# Nanobody mutations against an ABM domain-containing protein

A proline set within a helix marked the site on the target, an ABM domain-containing protein from Saccharomonospora viridis. All three binding loops (CDR1, CDR2 and CDR3) of the starting nanobody met at its ring.

Target sequence: MEIRAIAEMRIKPGVEIATVVECARQISSRAEEQDSATIAHNYYVDANRRLLVAHEHYEDSEAMIAHLNNMDPDVTQTLMSSVEVLSMRIFGKVSDELREMLTDFGSPSSSISSVGFTRR

Starting nanobody: QVQLVESGGGLVRTGGSLRLSCAASGSRISNLYFKWYRQAPGLQREWIATILRNGKPTYASSVEGRFTGSRENEETVYLYLNNLEPEDTAVYYCEVLRLFSPDSYWGQGTQVTVSS

Co-folded model of the target and the binder:
């Protein structure tokens, strides 16, 4: 079952928005190049509100775990030091291993499967 | 929260080898990234290796080919130092980072001394 994640982050006062955007670009680009089971990894920036939103889409829990295990810790640490995480929501069937990993992230919400369809 | 213990340092002759280890303990240690640094007297701390959660190592050019990083499990990594030279004399530190956290933790370091 596919996994979707939405993370909302506030960019800390005094941090250049361009620094955050560059971290996001590097994370997304690395995932596109190296994490073949990551379907989508997009960032959206609202400069006026100093908000960064990540929209992530994975083939399954194993795909998300592989992405998390392959992330560059320097780029990730720079991003995490530059933002306050406001929320994280996970949609889909979260495996026990992925749930354990996400517990250390903080207190993300997890959800059950949806009803609906994807055209393609 | 996370405590780190480096070990395996010592005195070795030029051309010798050592294995350093870094062991993490404490709460929530399943999601750690490990990095190795060294600091020679009078110099700034130098990054030398990163061990990803999947065990994949990356190296600074100054040590690539001579040093090998590996991951034994979620709590323990090694750094194999081969073909040591006097210039490798330093205190070797490990740093751990928790996934999606700005915080990091450092060990007290282990001394490596390479005699000519």
């Amino acid at each position: 079952m596919e996994i979707r994640a939405i993370a909302e982050m506030r960019i800390k006062p005094g941090v250049e928005i361009a620094t955050v955007v560059e971290c996001a670009r590097q994370i997304s680009s690395r995932a596109e190049e190296q994490d073949s089971a990551t379907i989508a990894h997009n960032y959206y920036v609202d400069a006026n509100r100093r908000l960064l939103v990540a929209h992530e889409h994975y083939e399954d829990s194993e795909a998300m775990i592989a992405h998390l295990n392959n992330m560059d810790p320097d780029v990730t640490q720079t991003l995490m030091s530059s933002v306050e995480v406001l929320s994280m929501r996970i949609f889909g069937k979260v495996s026990d291993e992925l749930r354990e990993m996400l517990t250390d992230f903080g207190s993300p919400s997890s959800s059950i499967s949806s009803v609906g369809f994807t055209r393609r | 929260q996370v405590q780190l213990v480096e070990s395996g340092g010592g005195l070795v002759r030029t051309g010798g080898s050592l294995r350093l280890s870094c062991a993490a303990s404490g709460s929530r240690i399943s999601n750690l990234y490990f990095k190795w640094y060294r600091q020679a007297p009078g110099l700034q701390r130098e990054w030398i290796a990163t061990i990803l959660r999947n065990g994949k190592p990356t190296y600074a050019s100054s040590v690539e080919g001579r040093f090998t990083g590996s991951r034994e499990n979620e709590e323990t990594v090694y750094l194999y130092l081969n073909n040591l030279e006097p210039e490798d004399t330093a205190v070797y530190y490990c740093e751990v980072l928790r996934l999606f956290s700005p915080d990091s933790y450092w060990g007290q370091g282990t001394q490596v001394t390479v005699s000519s």

All structures and outcomes here were computed predictions, not laboratory measurements. Numbering is sequential along each chain rather than by an antibody scheme. Every mutation was made in the nanobody, on the best design so far, called the baseline.

1. Lysine 56 to arginine, in CDR2, left the modelled interaction about the same. The lysine had grazed target Gln34, and the arginine hydrogen-bonded to it but also came near target Arg30. Repulsion between the like charges may have offset the new bond.

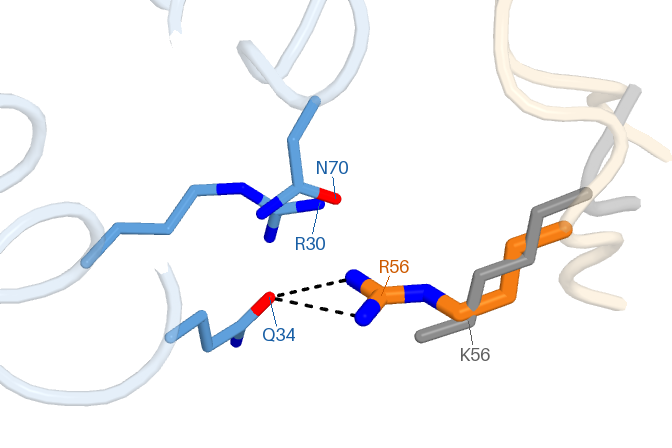
Lysine 56 to arginine near target Arg30, Gln34 and Asn70, with the old side chain gray, the new one orange and the target's residues blue. These views use one predicted model apiece and draw its polar contacts as dashes; the description keeps to bonds found in a majority of the models.

2. Asparagine 54 to aspartate, in CDR2, had a neutral predicted effect. A faint touch on target Asn69 and Asn70 became firmer contact with Asn69, without evident benefit.

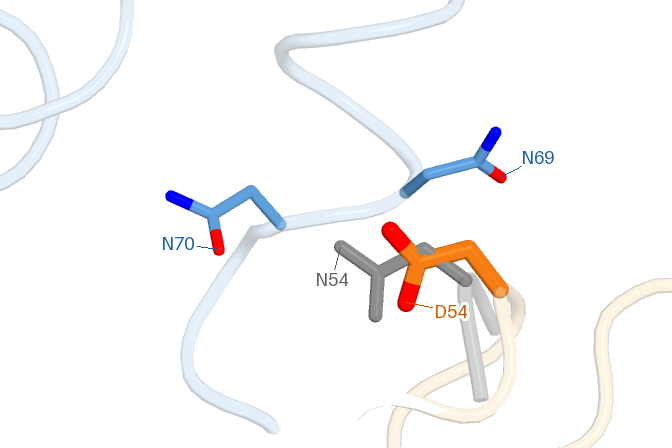
Asparagine 54 to aspartate, with target Asn69 and Asn70.

3. Leucine 52 to alanine with arginine 53 to tryptophan weakened the modelled interaction. In CDR2, the leucine had rested against target Asn70 and Pro73, while the arginine had hydrogen-bonded to target Asn69. The variant could not be placed reliably, and neither mutation could be blamed alone.

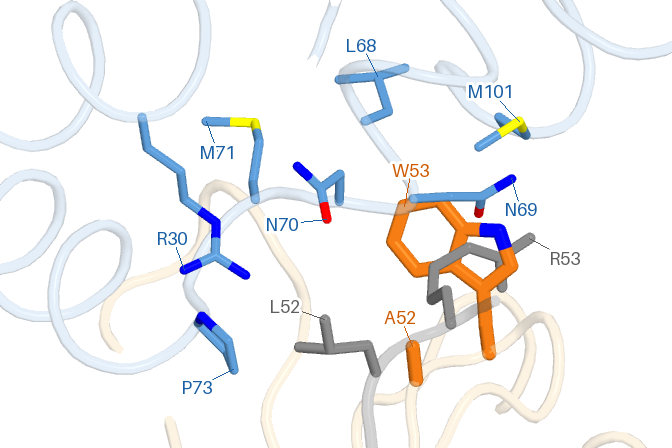
Leucine 52 to alanine and arginine 53 to tryptophan, near target Asn69, Asn70 and Pro73.

4. Asparagine 54 to glycine was expected to leave affinity much as it was. With the side chain gone, the backbone hydrogen-bonded to that of target Asn69. The asparagine appeared dispensable.

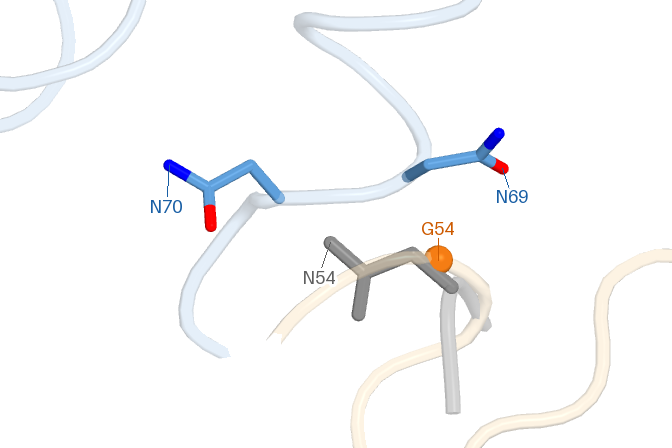
Asparagine 54 to glycine, beside target Asn69 and Asn70.

5. Arginine 53 to tyrosine with lysine 56 to glycine had a negative predicted effect. The pair removed side chains that had bonded to target Asn69 and brushed target Gln34. The resulting binding position was too uncertain to show what replaced those contacts.

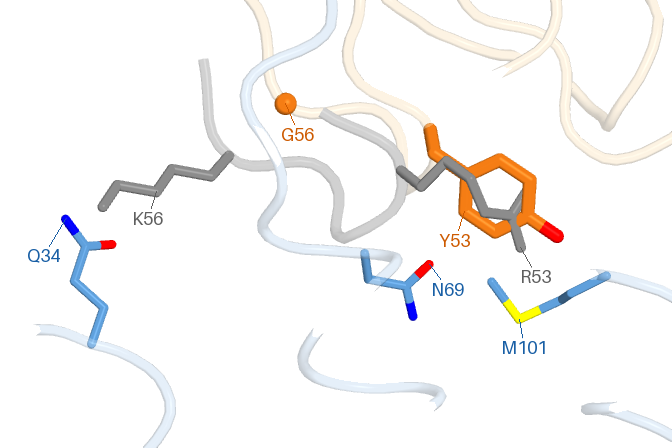
Arginine 53 to tyrosine and lysine 56 to glycine, with target Gln34, Asn69 and Met101.

6. Isoleucine 29 to threonine, in CDR1, made no real difference to the modelled interaction. Neither residue kept steady contact with the target, which probably explained why a smaller, more polar side chain was tolerated.

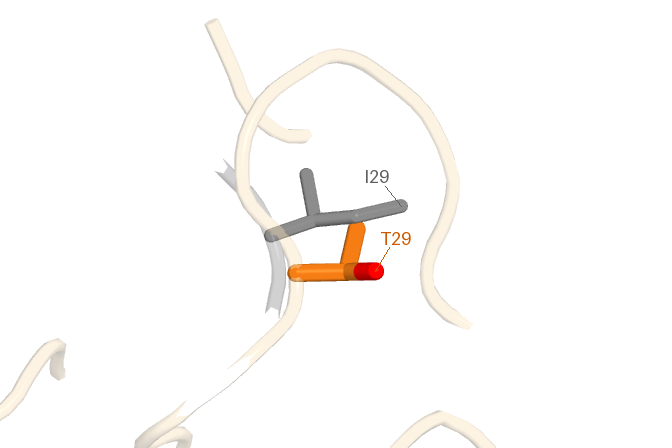
Isoleucine 29 to threonine, with no target residue close enough to draw.

7. Leucine 52 to histidine was expected to reduce affinity. Leucine had lain against target Asn70 and Pro73, whereas the variant had no dependable placement. A polar ring may be a poor substitute for an aliphatic side chain against the proline's nonpolar surface.

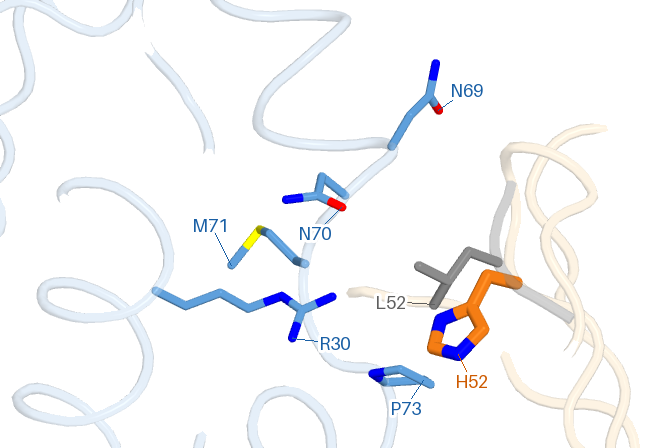
Leucine 52 to histidine, near target Asn69, Asn70 and Pro73.

8. Serine 30 to arginine with tyrosine 33 to histidine, both in CDR1, made the modelled interaction stronger. The serine had only skimmed target Glu100, but the longer, positive arginine formed a hydrogen bond with target Thr103 and a salt bridge with target Asp104. Histidine kept the tyrosine's contact with target Pro73 while losing its bond to the backbone of target Leu68. The charge pairing was a plausible source of the gain, although neither mutation was tested alone. This variant became the baseline.

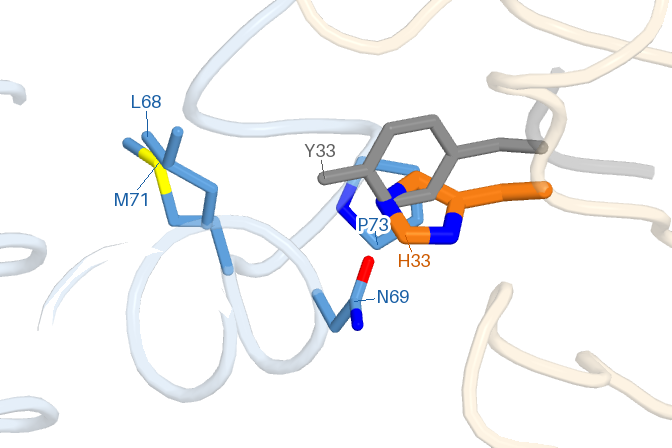
Tyrosine 33 to histidine, with target Leu68, Asn69, Met71 and Pro73.

9. Arginine 28 to lysine, in CDR1, left predicted affinity essentially unchanged. The arginine's salt bridge to target Asp104 dwindled to a marginal contact, while binder Asn54 gained a hydrogen bond to target Asn70. That bond may have compensated, or binder Arg30 may have been partner enough for the aspartate.

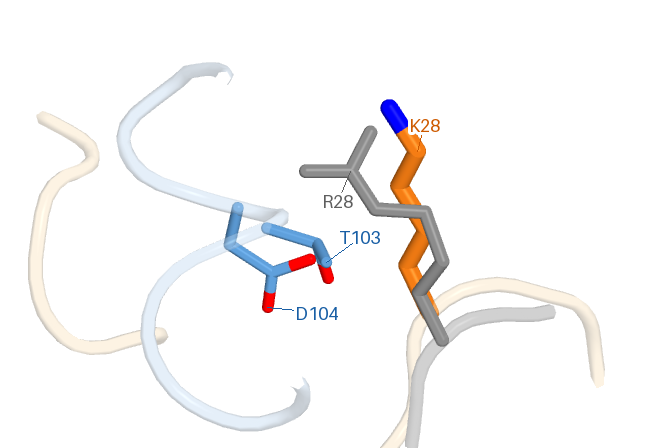
Arginine 28 to lysine, beside target Thr103 and Asp104.

10. Leucine 99 to tyrosine, in CDR3, had a strongly negative predicted effect. Leucine had sat against target Leu68. Tyrosine kept that contact, reached target Asn69 and Met101, and hydrogen-bonded to Asn69 and the Leu68 backbone. These added contacts did not explain the loss, though fitting in a larger, polar ring may have carried a cost.

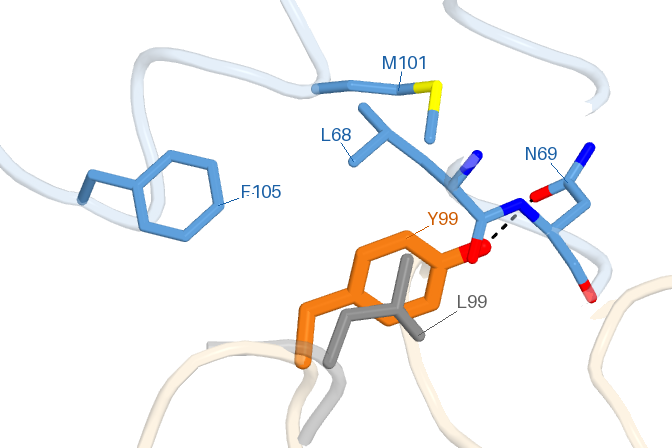
Leucine 99 to tyrosine, among target Leu68, Asn69, Met101 and Phe105.

11. Arginine 53 to phenylalanine made the modelled interaction much weaker. The ring lay against target Asn69 and Met101 but could not supply the arginine's hydrogen bond to Asn69. As a lone mutation, it suggested that nonpolar contact could not replace the arginine's bonding or charge.

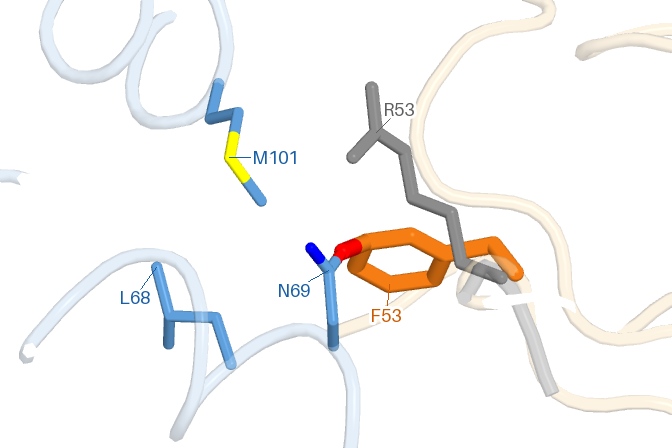
Arginine 53 to phenylalanine, with target Leu68, Asn69 and Met101.

12. Asparagine 31 to lysine in CDR1, together with leucine 99 to valine, was expected to reduce affinity. The asparagine had hydrogen-bonded to the target's Met101 backbone and Asp104. Lysine instead bonded to the target's Glu100 backbone and Thr103 and formed a salt bridge with Asp104, while valine still met target Leu68. The contacts offered no clear cause, and a new salt bridge was no guarantee of improvement.

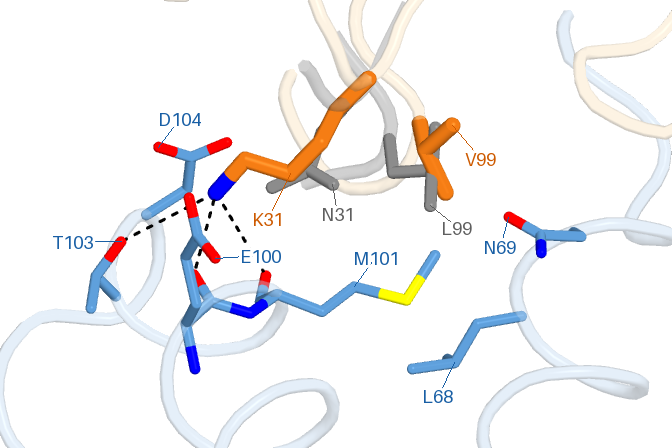
Asparagine 31 to lysine and leucine 99 to valine, near target Leu68, Glu100, Met101, Thr103 and Asp104.

13. With leucine 97 to tryptophan and phenylalanine 100 to tryptophan, both in CDR3, the modelled interaction became far weaker. Position 97 kept target Pro73 and Gln77 and added Thr76. Position 100 kept target Leu68 and Phe105 but exchanged Leu102 and Asp104 for Met80. The bulky rings may have crowded the loop, though their separate effects were unknown.

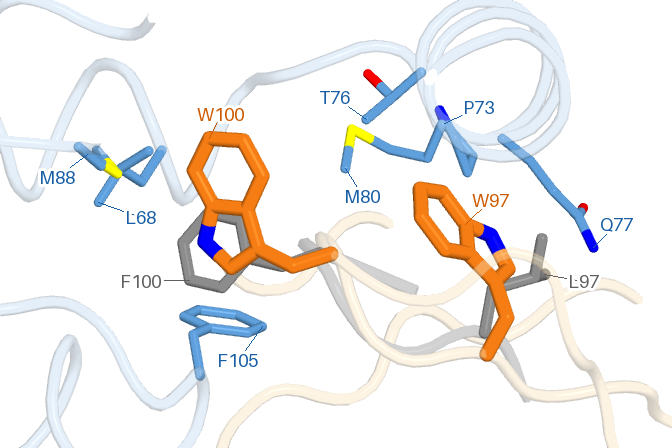
Leucine 97 and phenylalanine 100 each to tryptophan, with target Leu68, Pro73, Gln77, Met80 and Phe105.

14. For arginine 98 to glycine, in CDR3, the predicted effect was neutral. The arginine had only brushed target Asp104, and glycine made no lasting contact, so there was apparently little to lose.

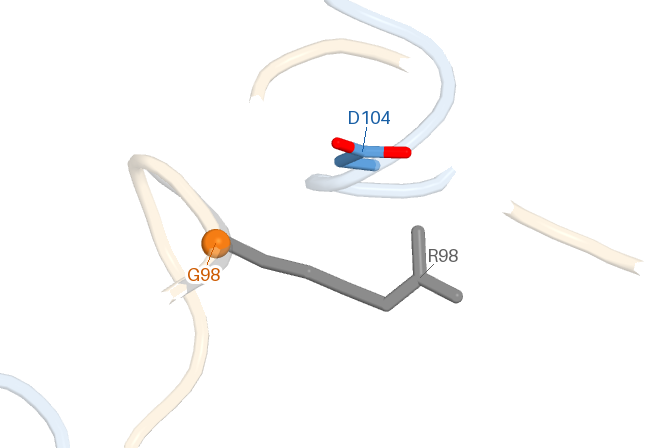
Arginine 98 to glycine, near target Asp104.

15. Leucine 52 to tyrosine with asparagine 54 to leucine was expected to reduce affinity greatly. The original residues had covered target Asn69, Asn70 and Pro73, and no trustworthy arrangement emerged for their replacements. The result fitted the earlier difficulty with a ring at position 52, but the new leucine could also have contributed.

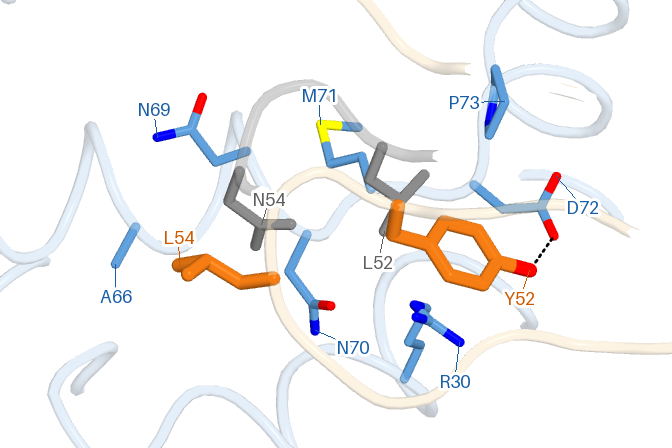
Leucine 52 to tyrosine and asparagine 54 to leucine, beside target Asn69, Asn70 and Pro73.

16. Leucine 97 to threonine weakened the modelled interaction. Leucine had spanned target Pro73 and Gln77, whereas threonine lost the proline and scarcely reached the glutamine. Binder Pro102 also lost contact with target Met80. Despite new contacts elsewhere, the shorter, polar side chain probably covered this helix too poorly.

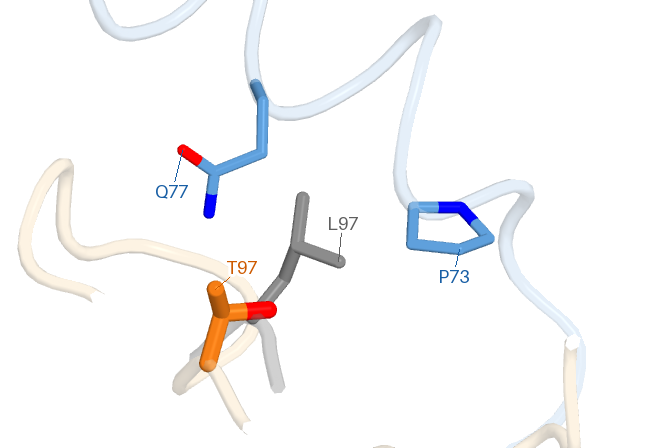
Leucine 97 to threonine, with target Pro73 and Gln77.

17. Phenylalanine 100 to leucine was expected to enhance affinity. Leucine retained target Leu68 and Phe105, gave up Leu102 and Asp104, and gained Met71. Neighbouring binder Leu99 also reached target Phe105. A smaller, branched side chain may have let both residues settle better into this hydrophobic patch. The variant was carried forward as the baseline.

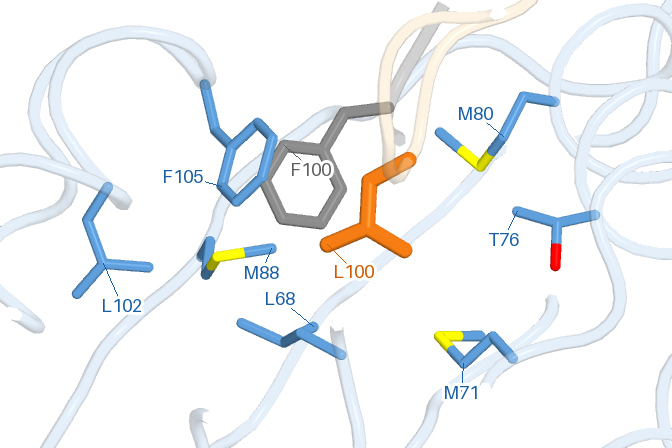
Phenylalanine 100 to leucine, among target Leu68, Met71, Leu102 and Phe105.

18. Arginine 53 to tyrosine with leucine 97 to methionine had a large negative predicted effect. Tyrosine still touched target Asn69 but lost the hydrogen bond to it and the contact with target Met101. Methionine preserved the leucine's contacts with target Pro73 and Gln77. Position 53 was the likelier cause, given variant 11, although methionine was never tested alone.

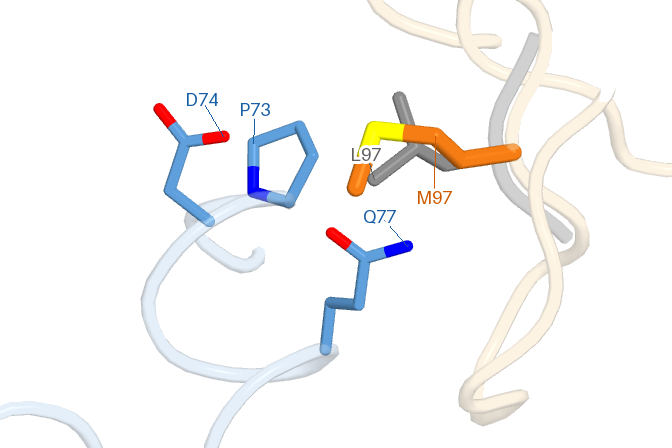
Leucine 97 to methionine, beside target Pro73, Asp74 and Gln77.

The best design overall was variant 17, which carried serine 30 to arginine, tyrosine 33 to histidine and phenylalanine 100 to leucine. Its modelled interaction was far stronger than that of the starting nanobody, and its interface was predicted with confidence.

Final nanobody: QVQLVESGGGLVRTGGSLRLSCAASGSRIRNLHFKWYRQAPGLQREWIATILRNGKPTYASSVEGRFTGSRENEETVYLYLNNLEPEDTAVYYCEVLRLLSPDSYWGQGTQVTVSS

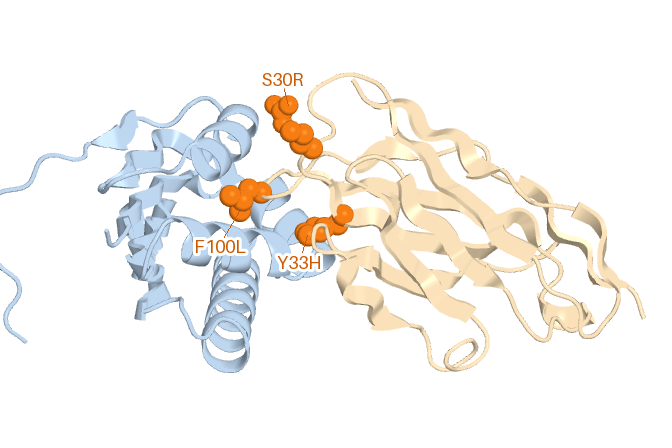
The whole final complex, with the target pale blue, the binder pale orange and the side chains that differ from the start as orange spheres.

Against this target, the predictions favored medium-sized aliphatic side chains at the nonpolar centre of the interface. Binder Leu52 and Leu97 met target Pro73, while binder Leu99 and Leu100 covered target Leu68 and Phe105. Tyrosine at 99, histidine at 52 and threonine at 97 each fared worse than leucine, as did the original phenylalanine at 100.

Around that centre, the favored design used polar partners. Binder Arg53 hydrogen-bonded to target Asn69, and binder Asn31 to target Asp104 and the Met101 backbone. Binder Lys35 paired with target Asp74, and the backbone of binder Pro102 with target Gln77, though neither position was varied. Binder Arg30 and His33 were supported only as a pair, and Arg30 was not among the final contacts, where binder Arg28 engaged target Thr103 and Asp104.

Binder positions 28, 29, 54, 56 and 98 tolerated the single mutations tried, without gain. Overall, the predictions favored keeping the four leucines, the CDR1 pair and arginine at 53, and avoiding aromatic rings at 52, 53 and 99 or paired tryptophans in CDR3, even where a larger side chain offered extra contacts.